# A nanobody against a bacterial toxin-antitoxin system protein

The surface this nanobody covers is a group of strands and neighbouring loops on a bacterial toxin-antitoxin system protein, where hydrophobic side chains lie among charged ones. The binder reaches it mainly through its CDR3 loop.

Target: MQKDFDKWNNLKKIIHNNEKNIFFHEREIWVCSIGLNVGYEQDGKNDEFIRPVIILSKFNNNIFCGVPLTSKEKNFPFYFSFKFKDGISTAIVSQLKTFDKRRLVRKLGMIAEPDFIKLKNRIKEIVNL

Starting binder: QVQLVESGGGLVQAGGSLRLSCAASGITVSSNSMAWYRQDPGKQRALVARISTDGSTTYDDSVKGRFTISRDNAKNTVHLQMNSLKPEDTAVYYCNAFDKEYYQRYWGQGTQVTVSS

Predicted complex (target, then binder):
Amino acid sequence: MQKDFDKWNNLKKIIHNNEKNIFFHEREIWVCSIGLNVGYEQDGKNDEFIRPVIILSKFNNNIFCGVPLTSKEKNFPFYFSFKFKDGISTAIVSQLKTFDKRRLVRKLGMIAEPDFIKLKNRIKEIVNL
Amino acid sequence: QVQLVESGGGLVQAGGSLRLSCAASGITVSSNSMAWYRQDPGKQRALVARISTDGSTTYDDSVKGRFTISRDNAKNTVHLQMNSLKPEDTAVYYCNAFDKEYYQRYWGQGTQVTVSS
């Protein structure tokens, strides 16, 4: 598969140098610039290399663990579907990753607390905790 | 509020044709990935045809050459033209939309297609 890593690298430099004064919290869903990654790791879409992520864990005011959403509908143990606004969204829990808040673009909303609890339990299962 | 409403299903003899329609509201068919899925009794939904935002189409191998997905942007409607129908095409057919801004998938209520021998 071909990926325009150089285009992403140019944007990554801009993101790195753009200090943000934003606050984020667990259960929030944000558009996140996740970039282009290796092989089957999750990539962002369009010229901003973005994808929504669920904030799973806030480690401090700068760093969080996020779970990206996916457009795929495969029925695998690491795919987690939940209601969000008027539709169904799917998170790919095996692709959780640590991100800096500079990657956050805009807030889309929140995953409901019951679904967030189920999501955390699914993650425990797939990572053998 | 996104709604997808299917129509055009029914009973048809093998070799016949049906045209399914999906009227969309709250979502623009030209700006989102649109698809038709079908569900056989006792099985999971399976992709039948997809039309992407750039107009490119994808079909399941079992329907290639017989089914055609299209959209009418002015009417905000997606169609599935089903020709040379076979008994194995009998299923509930669902319209599906994927909103890439919110990463949300929407489903219609489904329309029954029954192909008799």
């Amino acid at each position: 598969m071909q990926k325009d890593f150089d285009k992403w690298n140019n944007l990554k430099k801009i993101i790195h140098n753009n200090e943000k004064n934003i606050f984020f919290h667990e259960r929030e869903i944000w558009v996140c610039s996740i970039g282009l990654n290796v092989g089957y790791e999750q990539d962002g879409k369009n010229d901003e290399f973005i994808r929504p992520v669920i904030i799973l864990s806030k480690f401090n005011n700068n760093i969080f663990c996020g779970v990206p959403l996916t457009s795929k509908e495969k029925n695998f143990p690491f795919y987690f579907s939940f209601k969000f606004k008027d539709g169904i969204s799917t998170a790919i829990v095996s692709q959780l990753k640590t991100f800096d808040k500079r990657r956050l673009v805009r807030k889309l909303g929140m995953i409901a607390e019951p679904d967030f609890i189920k999501l955390k339990n699914r993650i425990k299962e797939i990572v053998n905790l | 509020q996104v709604q997808l409403v299917e129509s055009g299903g029914g009973l048809v003899q093998a070799g016949g044709s049906l045209r399914l329609s999906c009227a969309a509201s709250g979502i623009t068919v030209s700006s989102n990935s649109m698809a038709w899925y079908r569900q056989d009794p006792g099985k999971q939904r399976a992709l039948v045809a997809r039309i992407s935002t750039d107009g490119s189409t994808t079909y399941d191998d079992s329907v290639k050459g017989r089914f055609t997905i299209s959209r009418d942007n002015a009417k905000n409607t997606v169609h599935l033209q089903m020709n040379s129908l076979k008994p194995e095409d009998t299923a509930v057919y669902y319209c599906n939309a994927f909103d890439k801004e919110y990463y949300q998938r929407y489903w219609g209520q489904g329309t029954q297609v029954t192909v008799s021998s």

None of these binders has been made or tested, so every structure and binding effect is a computed prediction. Numbering is sequential along each chain, with no antibody scheme. Each candidate is built from, and compared with, the best design so far, called the parent.

## CDR3 against the target's strands and loops

True or false: with Y106K, the binder is predicted to bind less well than the parent.

Prediction: True. The binder's Y106 lies against target D86 and G87, whereas the lysine candidate has no reliable pose. A positive charge might seem to suit D86, but a flat ring probably fits better over the backbone that glycine leaves exposed.

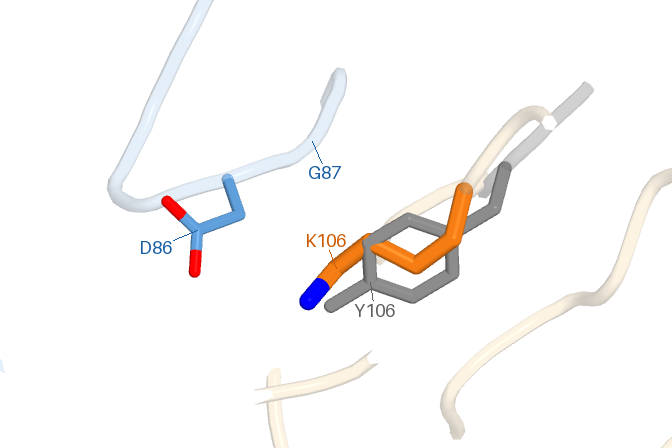
Y106K beside target D86 and G87, with the old side chain gray, the new one orange and target residues blue. Throughout, dashed lines are the polar contacts of just the one model drawn; the text goes by what most predictions agree on, which may be fewer bonds.

So if I introduce Y103D, does binding go down?

Prediction: Yes, it drops sharply. The binder's Y103 rests on target R51, P52, L69 and T70, hydrogen-bonds to R51, and makes a backbone hydrogen bond to S89. With aspartate, the model finds no convincing placement. A short, charged side chain is presumably poor cover for this partly hydrophobic patch, even with an arginine nearby.

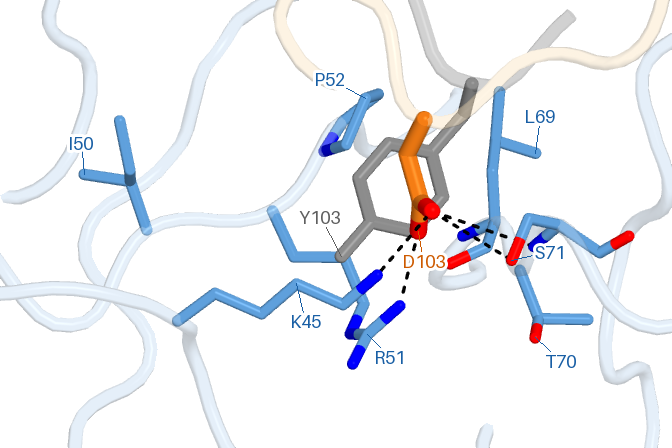
Y103D among target R51, P52, L69 and T70.

How's binding affected by Y103W and Q104F together?

Prediction: Very negatively. Besides replacing the binder's Y103, this removes Q104, which touches target F84 and G87 and hydrogen-bonds to their backbones. No dependable pose emerges. Two bulkier rings may crowd the interface, though neither change can be singled out.

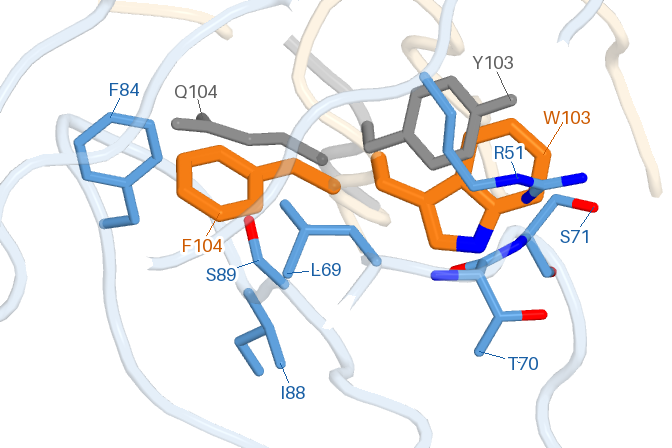
Y103W and Q104F laid onto the parent's pose, near target R51, L69, F84 and S89.

True or false: Y106F weakens predicted binding.

Prediction: False; it binds better. Phenylalanine covers target D86 and G87 just as tyrosine does, suggesting that the ring is enough here. The binder's Q104 loses its hydrogen bond to the target's F84 backbone, so the contacts don't explain the gain. This candidate becomes the parent.

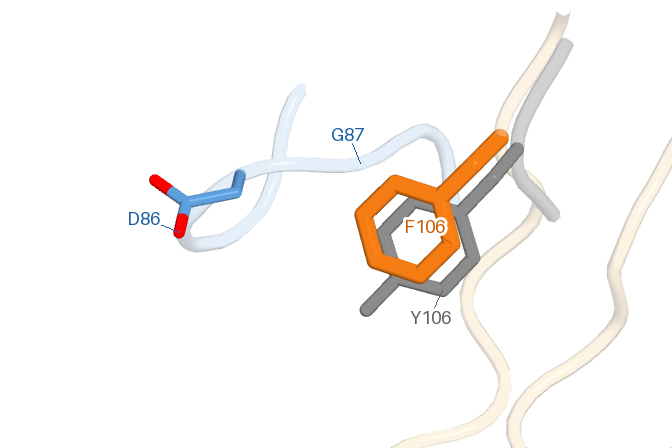
Y106F beside target D86 and G87.

## Beside target S71 and F84

If I introduce F98Y, does binding fall?

Prediction: Yes, steeply. The binder's F98 sits against target S71, and adding a hydroxyl leaves the complex without a trustworthy pose. There may be no room or hydrogen-bonding partner for an extra polar group at the ring's tip.

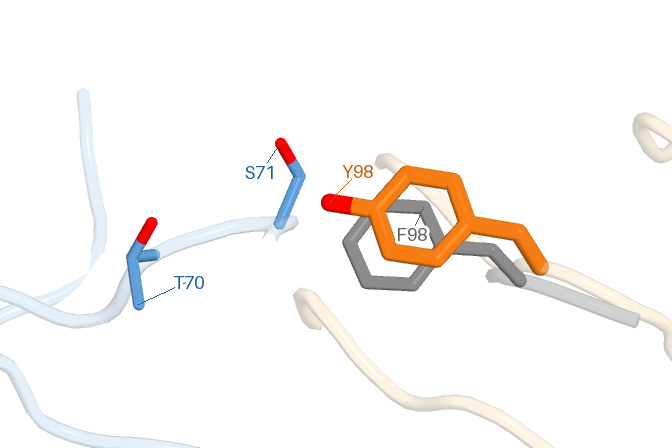
F98Y next to target T70 and S71.

What does Q104S do to binding?

Prediction: It improves it. In the parent, the binder's Q104 touches target F84 and G87 and hydrogen-bonds to the backbones of D86 and G87. Serine still touches G87, but bonds instead to the F84 backbone and S89. Elsewhere, binder E101 gains contact with target L108, while binder Y37 loses its hydrogen bond to target E73. The smaller residue may let the loop settle more comfortably. S104 is carried forward alongside F106.

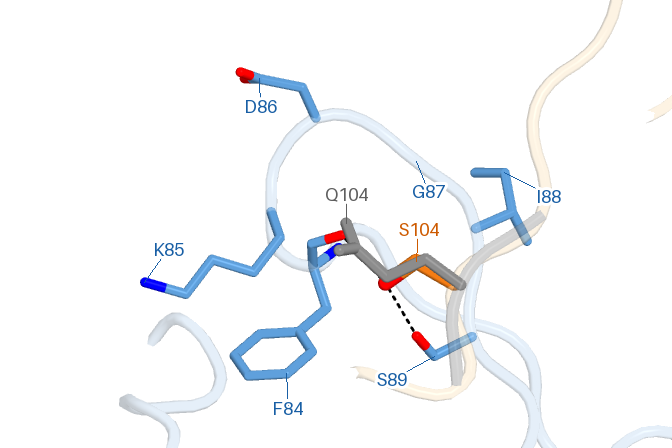
Q104S beside target F84, G87 and S89.

## The patch around target R51 and L69

True or false: with Y103R, predicted binding falls below the parent's.

Prediction: True, and by a wide margin. The binder's tyrosine spans target R51, P52, L69 and T70, while arginine yields no reliable pose. It probably suffers both from lacking a ring and from bringing positive charge near target R51 and K45.

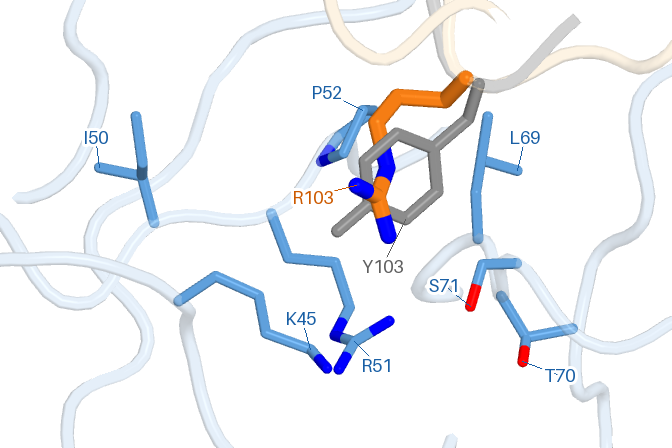
Y103R laid onto the parent's pose, near target K45, R51, P52 and L69.

So if I combine Y103R with F106S, does binding go down?

Prediction: Yes, a long way. This removes the binder's rings from both the target's R51 patch and its D86–G87 loop, and the placement is again uncertain. Y103R is already very damaging alone, so the result says little about serine at 106.

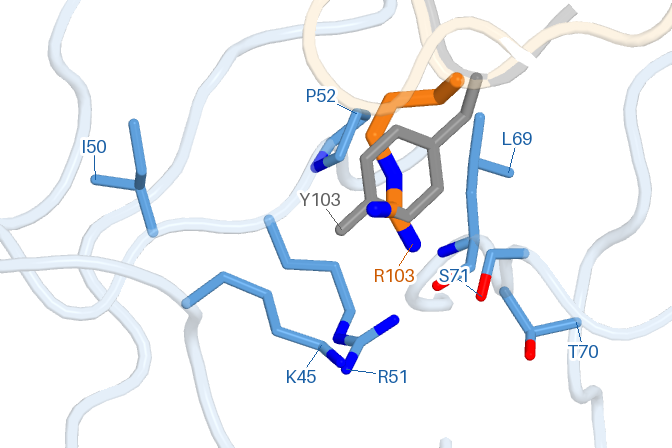
Y103R laid onto the parent's pose, near target R51, P52, L69 and T70.

How's binding affected by F98S with Y103M?

Prediction: It suffers badly. Binder S98 only grazes target S71, where phenylalanine packed against it. Methionine keeps the tyrosine's contacts and also reaches target K45 and S71, while binder R105 gains contacts with target I88 and T90. However, binder E101 leaves target L108, and binder Y102 leaves target F84. New contacts need not mean a better fit, and either change could be responsible.

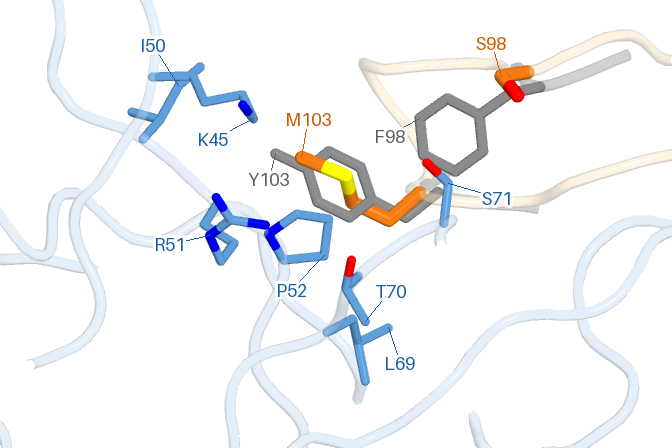
Y103M and F98S near target R51, L69, T70 and S71.

True or false: Y103V lowers predicted binding.

Prediction: True, greatly. Valine retains the contacts with target P52, L69 and T70 and the backbone bond to S89, but no longer reaches R51. Binder S104 loses both its hydrogen bonds, and framework Q44 loses contact with target N75. Hydrophobicity alone seems insufficient without the tyrosine's reach and shape.

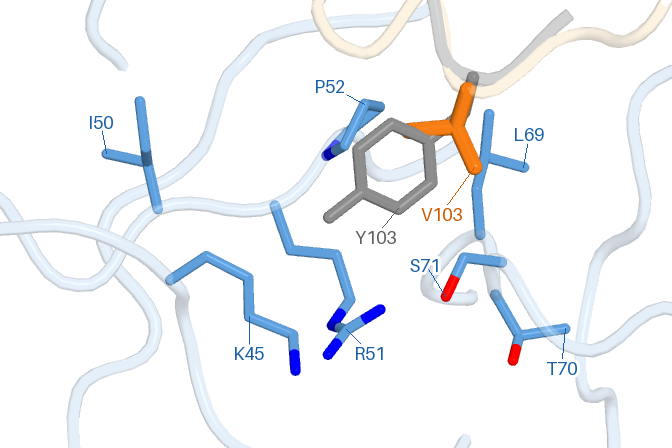
Y103V among target R51, P52, L69 and T70.

## Along the target's F84–G87 stretch

If I introduce Y102R, does binding drop?

Prediction: Yes, it does. The binder's Y102 lies across target F84, K85 and L108, whereas arginine touches only the like-charged K85. Binder E101 loses its salt bridge to target R106 and its contact with L108. Binder Y103 trades packing on target R51 for a hydrogen bond, and Y37 regains its bond to target E73. These bonds apparently cannot make up for the lost packing.

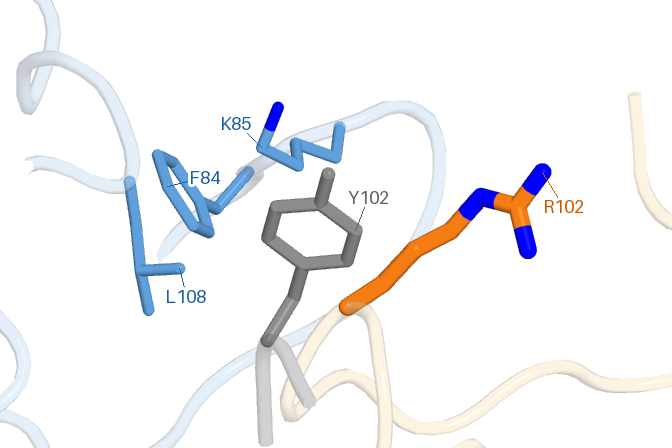
Y102R beside target F84, K85 and L108.

How does binding respond to K100P with F106Y?

Prediction: Positively. Neither lysine nor proline at binder position 100 makes lasting contact with the target, though proline might stiffen the loop. The restored Y106 keeps the packing on target D86 and G87 and adds a hydrogen bond to the K85 backbone. Binder S104 loses its two hydrogen bonds, and binder Q44 its contact with target N75. The gain belongs to the pair, so it doesn't show that tyrosine beats phenylalanine. The new parent carries P100, S104 and Y106.

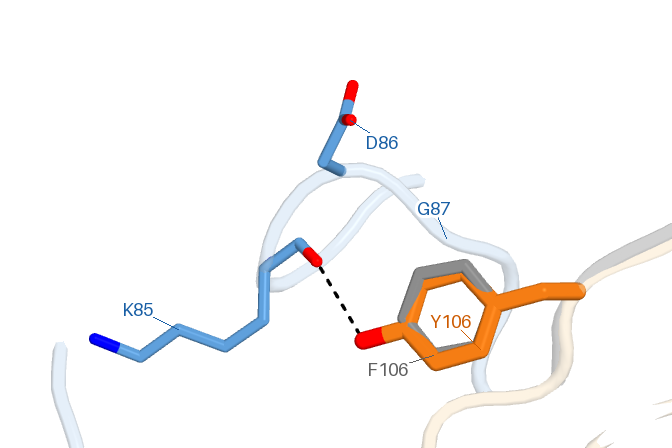
F106Y beside target K85, D86 and G87.

True or false: with Y106D, the binder is expected to bind less well.

Prediction: True, much less well. The binder's tyrosine covers target D86 and G87 and bonds to the K85 backbone, but the aspartate candidate has no credible pose. Losing the ring probably hurts, as with lysine, and repulsion from D86 may add to the cost.

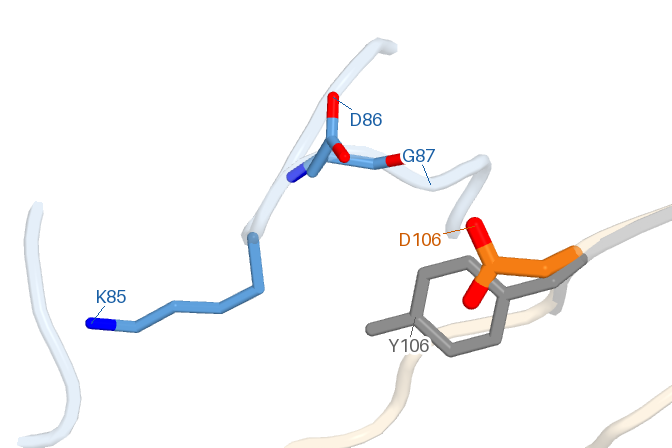
Y106D laid onto the parent's pose, near target K85, D86 and G87.

So if I introduce S104Q, does binding go down?

Prediction: Yes, heavily. The binder's serine now only brushes target F84, K85, I88 and S89. Glutamine packs against F84 and bonds to its backbone, but the neighbours pay: binder E101 loses target L108, Y102 loses F84, and Y106 loses its bond to K85. Serine's value may therefore lie more in leaving room than in its own contacts.

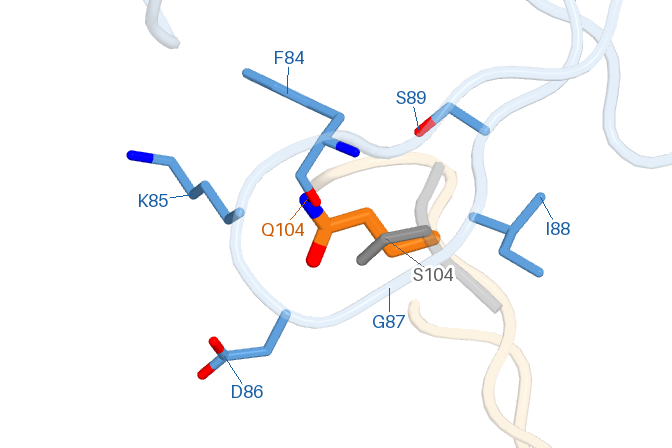
S104Q beside target F84, K85, I88 and S89.

How's binding affected by Y102E?

Prediction: Strongly for the worse. The binder's ring over target F84, K85 and L108 gives way to glutamate, and no reliable pose remains. Although glutamate could pair with K85, both charges fare poorly here, suggesting that covering F84 and L108 matters more.

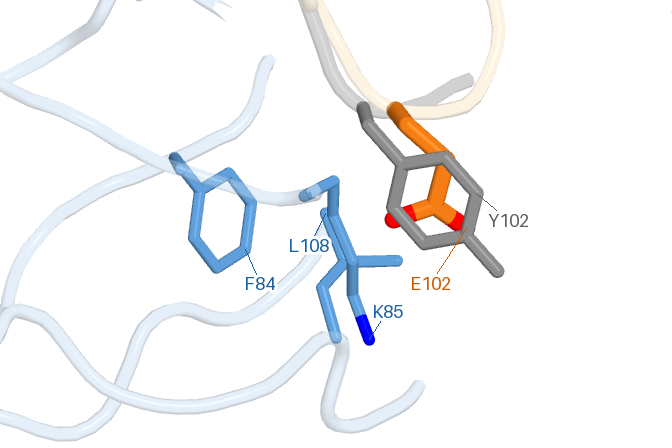
Y102E laid onto the parent's pose, near target F84, K85 and L108.

## The whole interface

The best design differs from the start by K100P and Q104S. It is predicted to bind far better, with a confidently modelled interface.

Final binder: QVQLVESGGGLVQAGGSLRLSCAASGITVSSNSMAWYRQDPGKQRALVARISTDGSTTYDDSVKGRFTISRDNAKNTVHLQMNSLKPEDTAVYYCNAFDPEYYSRYWGQGTQVTVSS

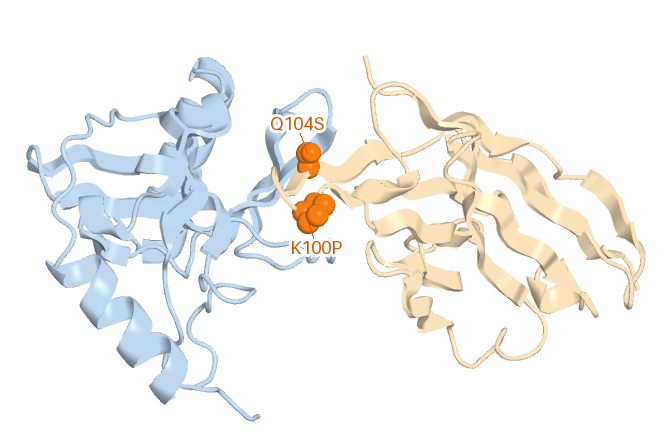
The final complex, with the target pale blue, the binder pale orange and side chains that differ from the start as orange spheres.

What does this target want from a binder?

The predictions favor aromatic rings at four binder positions: F98 against target S71, Y102 across F84, K85 and L108, Y103 over R51, P52, L69 and T70, and tyrosine or phenylalanine at 106 over D86 and G87. They also favor a small serine at 104 and proline at 100, though proline's support comes only from its pairing with Y106.

Polar contacts surround these rings, from binder positions that no candidate varies. R105 forms a salt bridge with target E73 and bonds to the S71 and I88 backbones. E101 pairs with target R106, Y37 bonds to target E73, and the V2 backbone bonds to target D86.

The predictions argue against either charge at binder positions 102, 103 or 106, even when an opposite charge lies nearby. They also disfavor valine at 103, an added hydroxyl at 98, and the longer glutamine at 104.